User: The target is a carrier domain-containing protein from Gammaproteobacteria.

Target sequence: MDKSRVIDILKRIIAEDLDLNIGYDQIDDAASFLEDGLALDSISMAEFINLLEGRFQIRILDEDLETATFCSLDSVAALVQARMAERACEVEA

Starting binder sequence: SAERRWRIAMRVLVRLHPEIGRRFPGITRRELIRFIIEPLDEIIAELEGIDEEAAEALRELRRELRRMLQ

The predicted pose of the binder on its target:
Amino acid sequence: MDKSRVIDILKRIIAEDLDLNIGYDQIDDAASFLEDGLALDSISMAEFINLLEGRFQIRILDEDLETATFCSLDSVAALVQARMAERACEVEA
Amino acid sequence: SAERRWRIAMRVLVRLHPEIGRRFPGITRRELIRFIIEPLDEIIAELEGIDEEAAEALRELRRELRRMLQ
Repeated sequence: MDKSRVIDILKRIIAEDLDLNIGYDQIDDAASFLEDGLALDSISMAEFINLLEGRFQIRILDEDLETATFCSLDSVAALVQARMAERACEVEA
Repeated sequence: SAERRWRIAMRVLVRLHPEIGRRFPGITRRELIRFIIEPLDEIIAELEGIDEEAAEALRELRRELRRMLQ
């Protein structure tokens, strides 16, 4: 799955499942999750992580929990894409 | 460090959130926050004197959650 498709799905989670009153079209592909952007609190971030794990059928590991990754939609999408590629490899083997 | 404390707090929260949601379906966001704070008190008490960085990380999370309830 390419990165643009991952971003599309992540935007849908944000717009539809987190109850932030933000529409899909209002979310930039490189949106910040910090106060200069979407300003996700810790509860919303935890919910987002749990939802994306289910949607993409991946696990976010302890070492993946980095502020540099979870500061923006773009960097989360890159992590998701990498974990999906890793999961696909494991299933084939 | 602040980065490590954030990681500790987020790991705990990511584990607790779905567990409480599963146990208490249909609760409000405020009820969820209250239910998360309760086990934090116990975990913090167990970590004091053992892993002070982890205890401080969870105290920081608890302060954030308490602010959300105001």

Reply: Every structure and binding outcome discussed here is a computational prediction, not a measurement.

User: How does substituting the binder's glutamate 64 to arginine change predicted binding?

Reply: The variant is predicted to bind far more weakly than the starting design, which stays. Glu64, in helix 3, hydrogen bonds to the side chain and backbone of the target's Ser42. Arginine only grazes that serine, probably because it cannot accept hydrogen bonds as a carboxylate does.

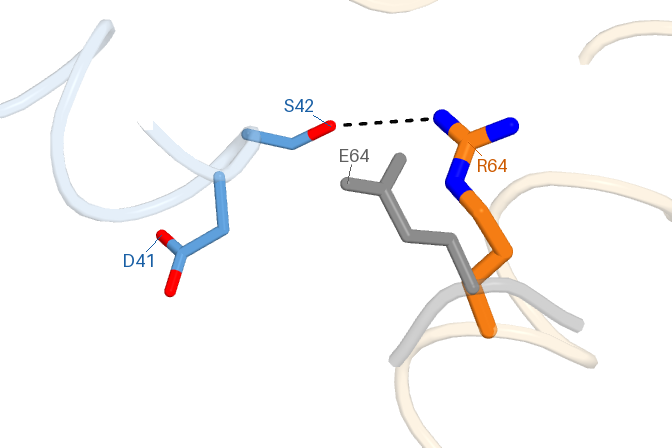
Glutamate 64 to arginine near the target's Asp41 and Ser42, with the old side chain gray, the new one orange and target residues blue. Dashes in these pictures mark polar contacts in a single prediction; the description keeps to bonds found in a majority of the models.

User: Is a variant with leucine 13 to asparagine and leucine 61 to valine predicted to be stronger or weaker?

Reply: Far weaker, so both are dropped. Leu13, in helix 1, lies against the target's Ser42, Ile43 and Ala46, while the binder's Leu61, in helix 3, grazes Ser42. The variant has no reliably predicted binding position. Burying polar asparagine may be costly, but neither substitution can be singled out.

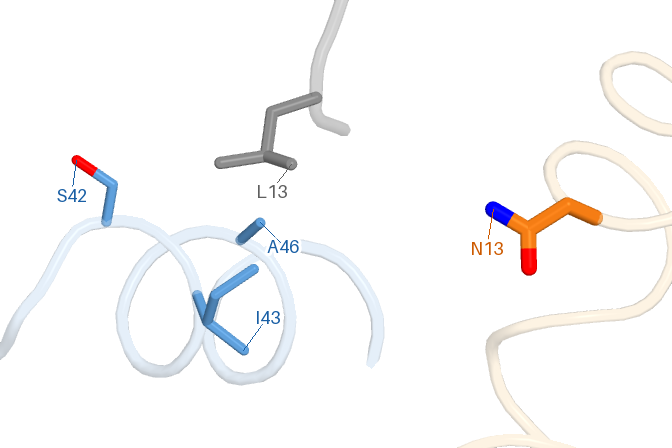
Leucine 13 to asparagine, overlaid on the earlier pose, near the target's Ser42, Ile43 and Ala46.

User: Does histidine 17 to valine improve the computed affinity?

Reply: Yes, predicted affinity improves, making this the best design so far. His17, in helix 1, rests against the target's Glu47, whereas valine only brushes Ala46 and Glu47. A smaller nonpolar residue may fit more easily, though the contacts show no obvious gain.

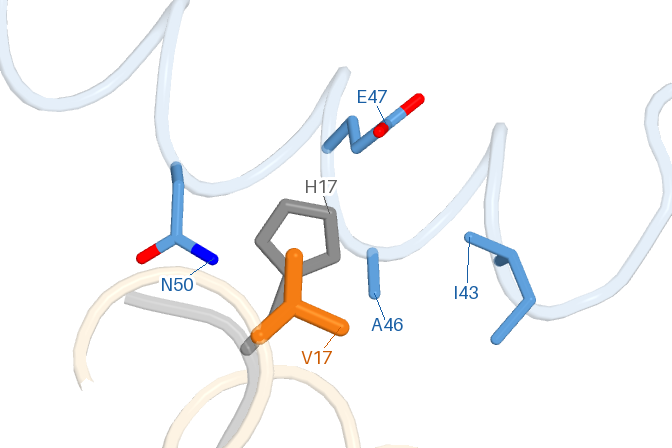
Histidine 17 to valine near the target's Ile43, Ala46, Glu47 and Asn50.

User: Is predicted binding preserved with leucine 13 to alanine?

Reply: Essentially, yes, but without a gain it isn't kept. Leucine packs against the target's Ser42, while alanine lightly touches Ser42 and Ala46. The binder's Val17 now meets Ala46, which may compensate.

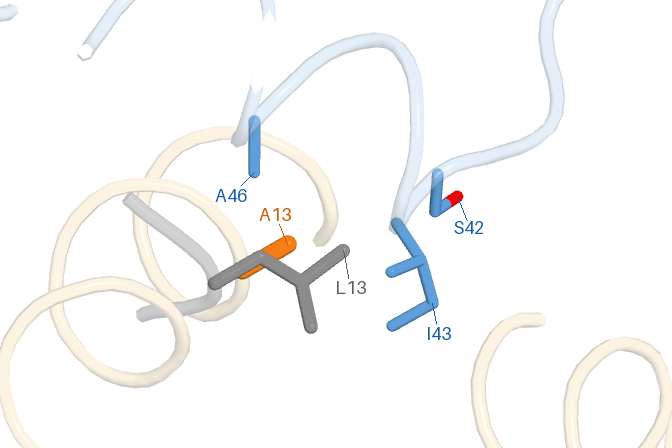
Leucine 13 to alanine near the target's Ser42, Ile43 and Ala46.

User: How does valine 14 to isoleucine, together with the binder's aspartate 41 to asparagine, compare with the best design so far?

Reply: It is predicted to bind more tightly, and both carry forward. In helix 1, Ile14 keeps valine's contacts with the target's Ala46, Ile49 and Asn50, and also reaches the target's Leu65. Binder position 41, in helix 2, makes no lasting target contact either way. Extra hydrophobic packing is a plausible cause, but the two effects aren't separated.

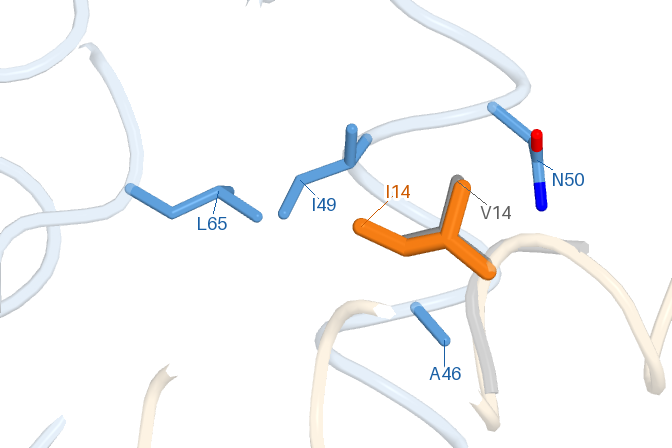
Valine 14 to isoleucine near the target's Ala46, Ile49, Asn50 and Leu65.

User: Does glutamate 3 to phenylalanine make a stronger or weaker binder in the predictions?

Reply: A much weaker one, so Glu3 stays. From the start of helix 1, it hydrogen bonds to the side chain and backbone of the target's Thr67. Phenylalanine still leans on Thr67 but cannot form those bonds, which likely explains the drop.

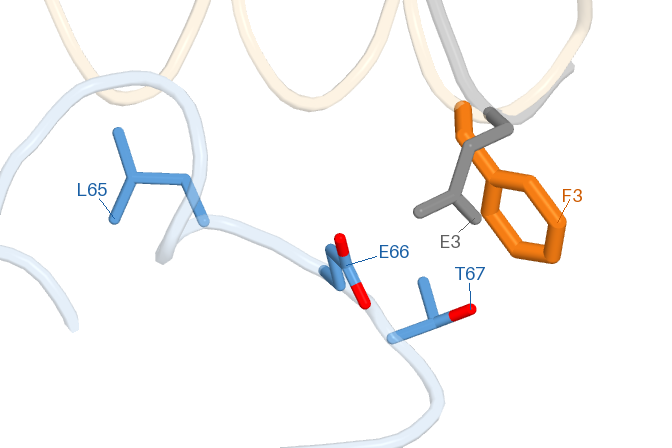
Glutamate 3 to phenylalanine near the target's Leu65, Glu66 and Thr67.

User: Does glycine 21 to lysine give better predicted affinity?

Reply: No, it is about equal, and glycine stays. Gly21, in helix 1, has no persistent target contact, while lysine forms a salt bridge with the target's Glu47. Giving up water and flexibility may offset that attraction.

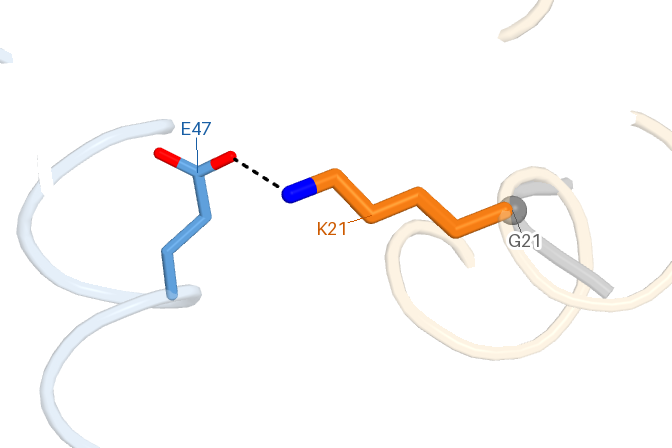
Glycine 21 to lysine near the target's Glu47.

User: Does modelled binding hold up with arginine 11 to methionine?

Reply: Yes, it is about the same, so the substitution is set aside. Methionine in helix 1 still packs against the target's Asp62 but loses arginine's salt bridge. The binder's Arg15 pairs with Asp62 instead, apparently covering the loss.

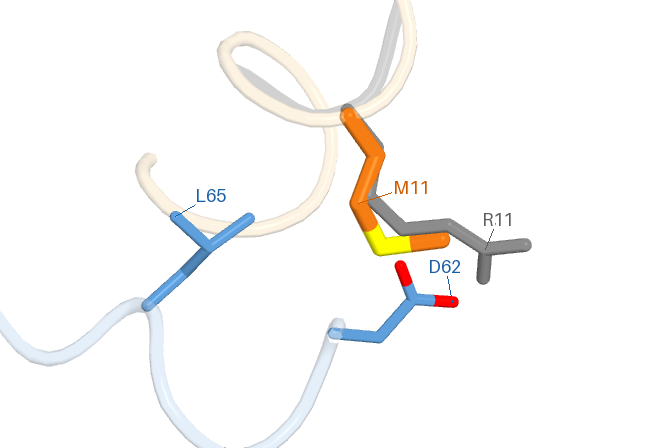
Arginine 11 to methionine near the target's Asp62 and Leu65.

User: How does the arginine 29 to leucine variant compare?

Reply: It is predicted to bind more weakly, so arginine remains. Arg29, in helix 2, forms salt bridges with the target's Asp41 and Glu47, hydrogen bonds to Ser44 and packs against Ile43. Leucine keeps only the packing, suggesting that this acidic patch favors a positive charge.

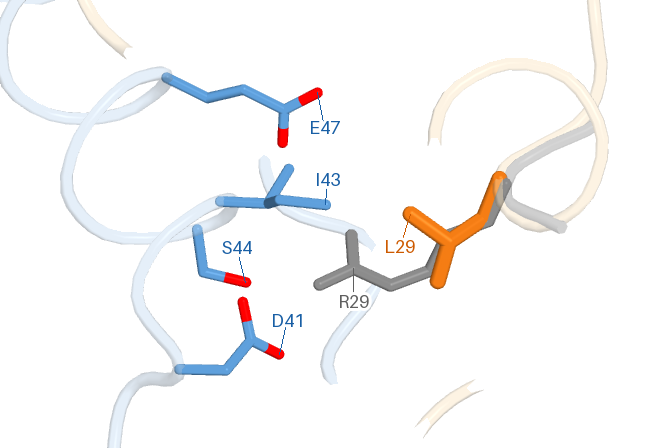
Arginine 29 to leucine near the target's Asp41, Ile43, Ser44 and Glu47.

User: Is isoleucine 33 to valine expected to strengthen or weaken binding?

Reply: Neither; it is predicted to be on par and isn't adopted. Shortening this helix 2 residue loosens its contact with the target's Ile43. The binder's Leu13 and Met68 now meet Ile43, perhaps making up the difference.

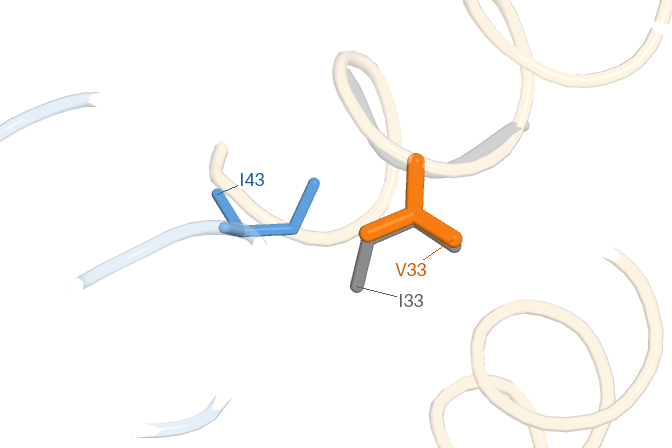
Isoleucine 33 to valine near the target's Ile43.

User: Does proline 18 to alanine raise the computed affinity?

Reply: Yes, predicted affinity rises, and this becomes the best design so far. Alanine touches the target's Asn50 less than proline does. However, the binder's Arg11 gains a hydrogen bond to the target's Ile60 backbone and packing against its Leu65, while Arg29 loses its links to the target's Ser44 and Glu47. Removing proline may let helix 1 settle more favorably.

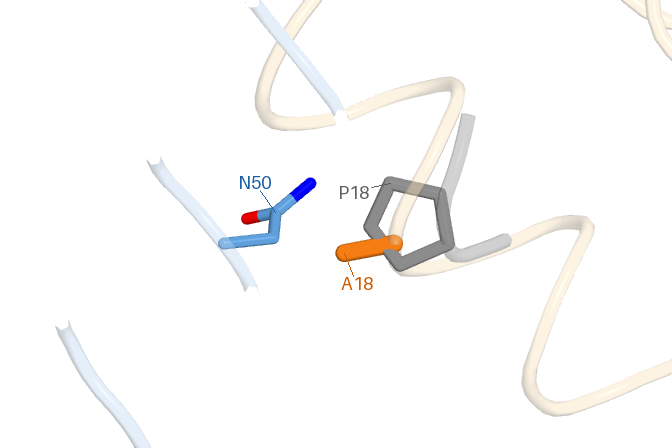
Proline 18 to alanine near the target's Asn50.

User: Is predicted binding retained with threonine 28 to serine?

Reply: Yes, it is essentially unchanged, and threonine stays. Neither side chain at this binder loop position consistently reaches the target.

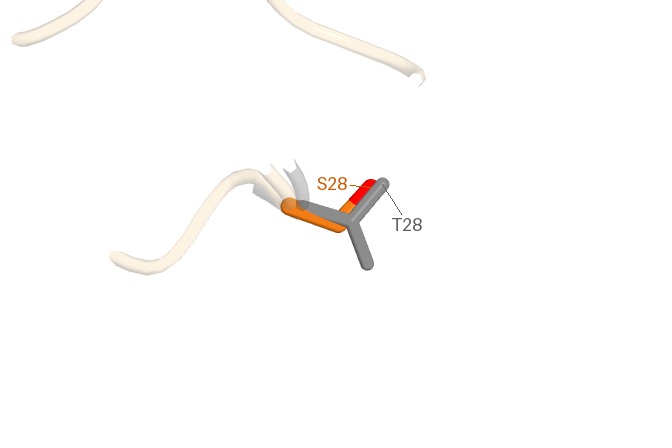
Threonine 28 to serine, with no target residue close enough to show.

User: How does the alanine 18 to asparagine variant compare with the best design so far?

Reply: It is predicted to bind about as well, so alanine stays. Asparagine restores packing against the target's Asn50 without benefit, suggesting that this contact matters less than freeing the helix of proline.

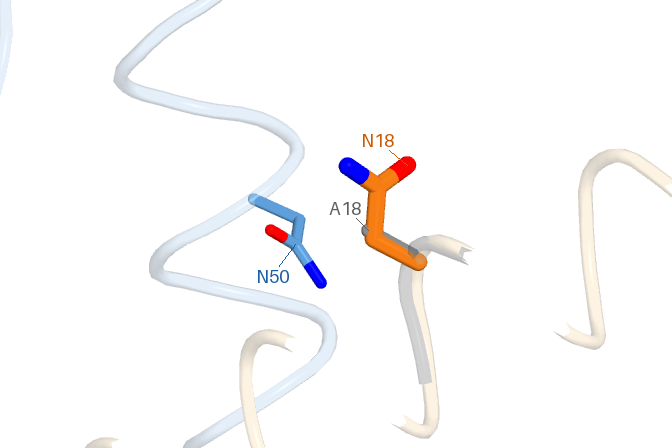
Alanine 18 to asparagine near the target's Asn50.

User: On the current design, is leucine 13 to alanine stronger or weaker in the predictions?

Reply: Neither, so leucine again stays. Its packing against the target's Ser42, Ile43 and Ala46 shrinks to light contact with Ser42 and Ala46. The binder's Val17 picks up Ile43 and Glu47, possibly filling in.

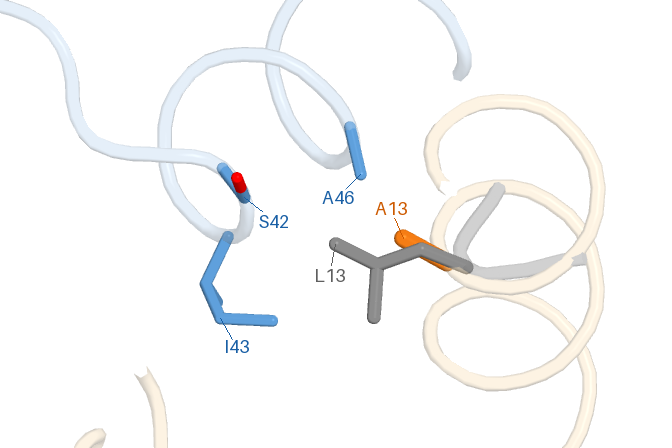
Leucine 13 to alanine in the updated binder, near the target's Ser42, Ile43 and Ala46.

User: Does isoleucine 36 to leucine improve predicted affinity?

Reply: No, it is about equal and isn't carried forward. These similarly sized helix 2 side chains both only skim the target's Ile43.

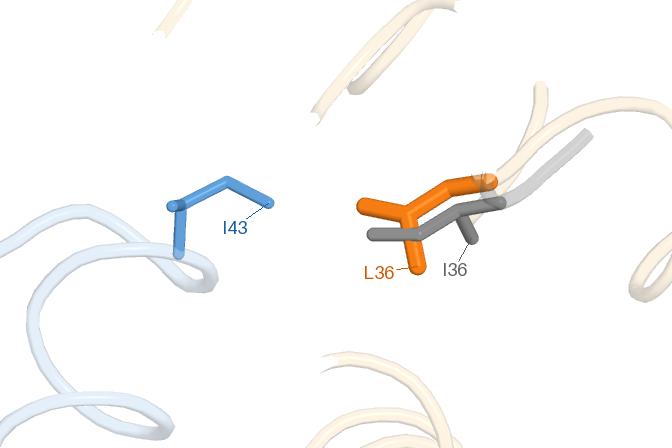
Isoleucine 36 to leucine near the target's Ile43.

User: Is modelled binding preserved with tryptophan 6 to tyrosine?

Reply: Essentially, yes, and tryptophan stays. Trp6, in helix 1, covers the target's Leu65, Glu66, Thr67 and Phe70. Tyrosine misses Phe70, and the binder's Arg7 loses a hydrogen bond to the target's Leu65 backbone, but the smaller ring seems to cover enough.

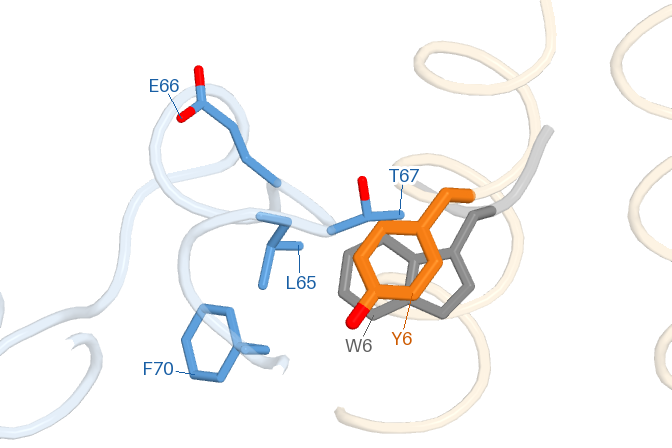
Tryptophan 6 to tyrosine near the target's Leu65, Glu66, Thr67 and Phe70.

User: How does the phenylalanine 24 to tyrosine variant fare?

Reply: Its predicted binding is about the same, so it isn't kept. Neither ring in this binder loop has a stable target contact.

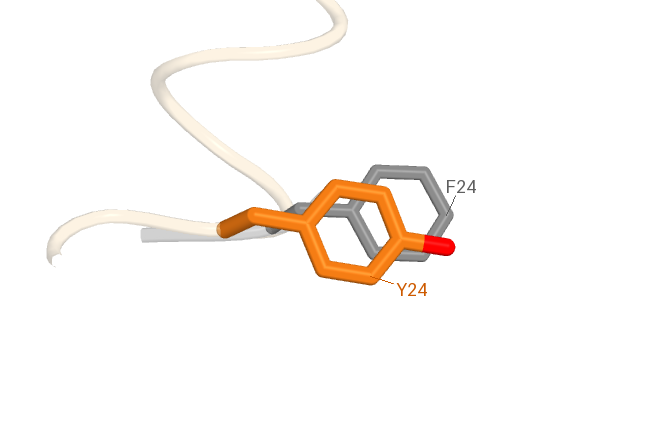
Phenylalanine 24 to tyrosine, with no target residue close enough to show.

User: Is isoleucine 36 to tyrosine predicted to be stronger or weaker?

Reply: Far weaker, so isoleucine remains. Tyrosine packs against the target's Ile43, which isoleucine only skims, so the contacts don't explain the loss. Since leucine is tolerated, the bulkier, more polar ring may strain the local fit.

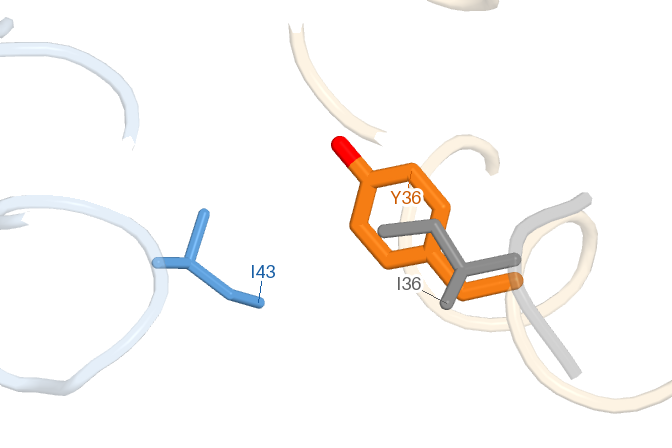
Isoleucine 36 to tyrosine near the target's Ile43.

User: Which design is best overall?

Reply: The one combining histidine 17 to valine, valine 14 to isoleucine, aspartate 41 to asparagine and proline 18 to alanine. It is predicted to bind far better than the starting design, with a confidently modelled interface.

Final sequence: SAERRWRIAMRVLIRLVAEIGRRFPGITRRELIRFIIEPLNEIIAELEGIDEEAAEALRELRRELRRMLQ

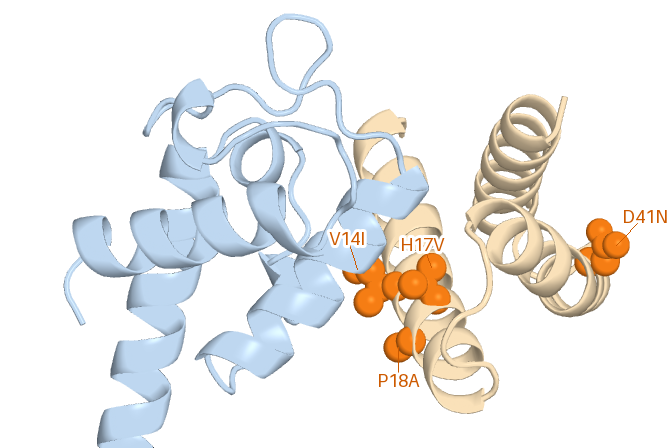
The final complex, with the target pale blue, the binder pale orange and side chains that differ from the start as orange spheres.

User: What does this target want from a binder?

Reply: The predictions favor a nonpolar center held by polar anchors. The binder's Met10, Leu13, Ile14 and Val17 gather around the target's Ala46, while Ile33, Leu65 and Met68 meet the target's Ile43. An aromatic ring at binder position 6 covers the target's Leu65 to Thr67.

The favored anchors are the binder's Glu3 and Glu64, hydrogen bonding to the target's Thr67 and Ser42, and Arg29, pairing with the target's Asp41. An arginine near the target's Asp62 appears able to come from binder position 11 or 15.

Smaller nonpolar residues are tolerated at binder positions 13 and 33. The predictions disfavor stripping the anchors of their polar bonds, histidine at 17, proline at 18, tyrosine at 36, and asparagine at 13 combined with valine at 61.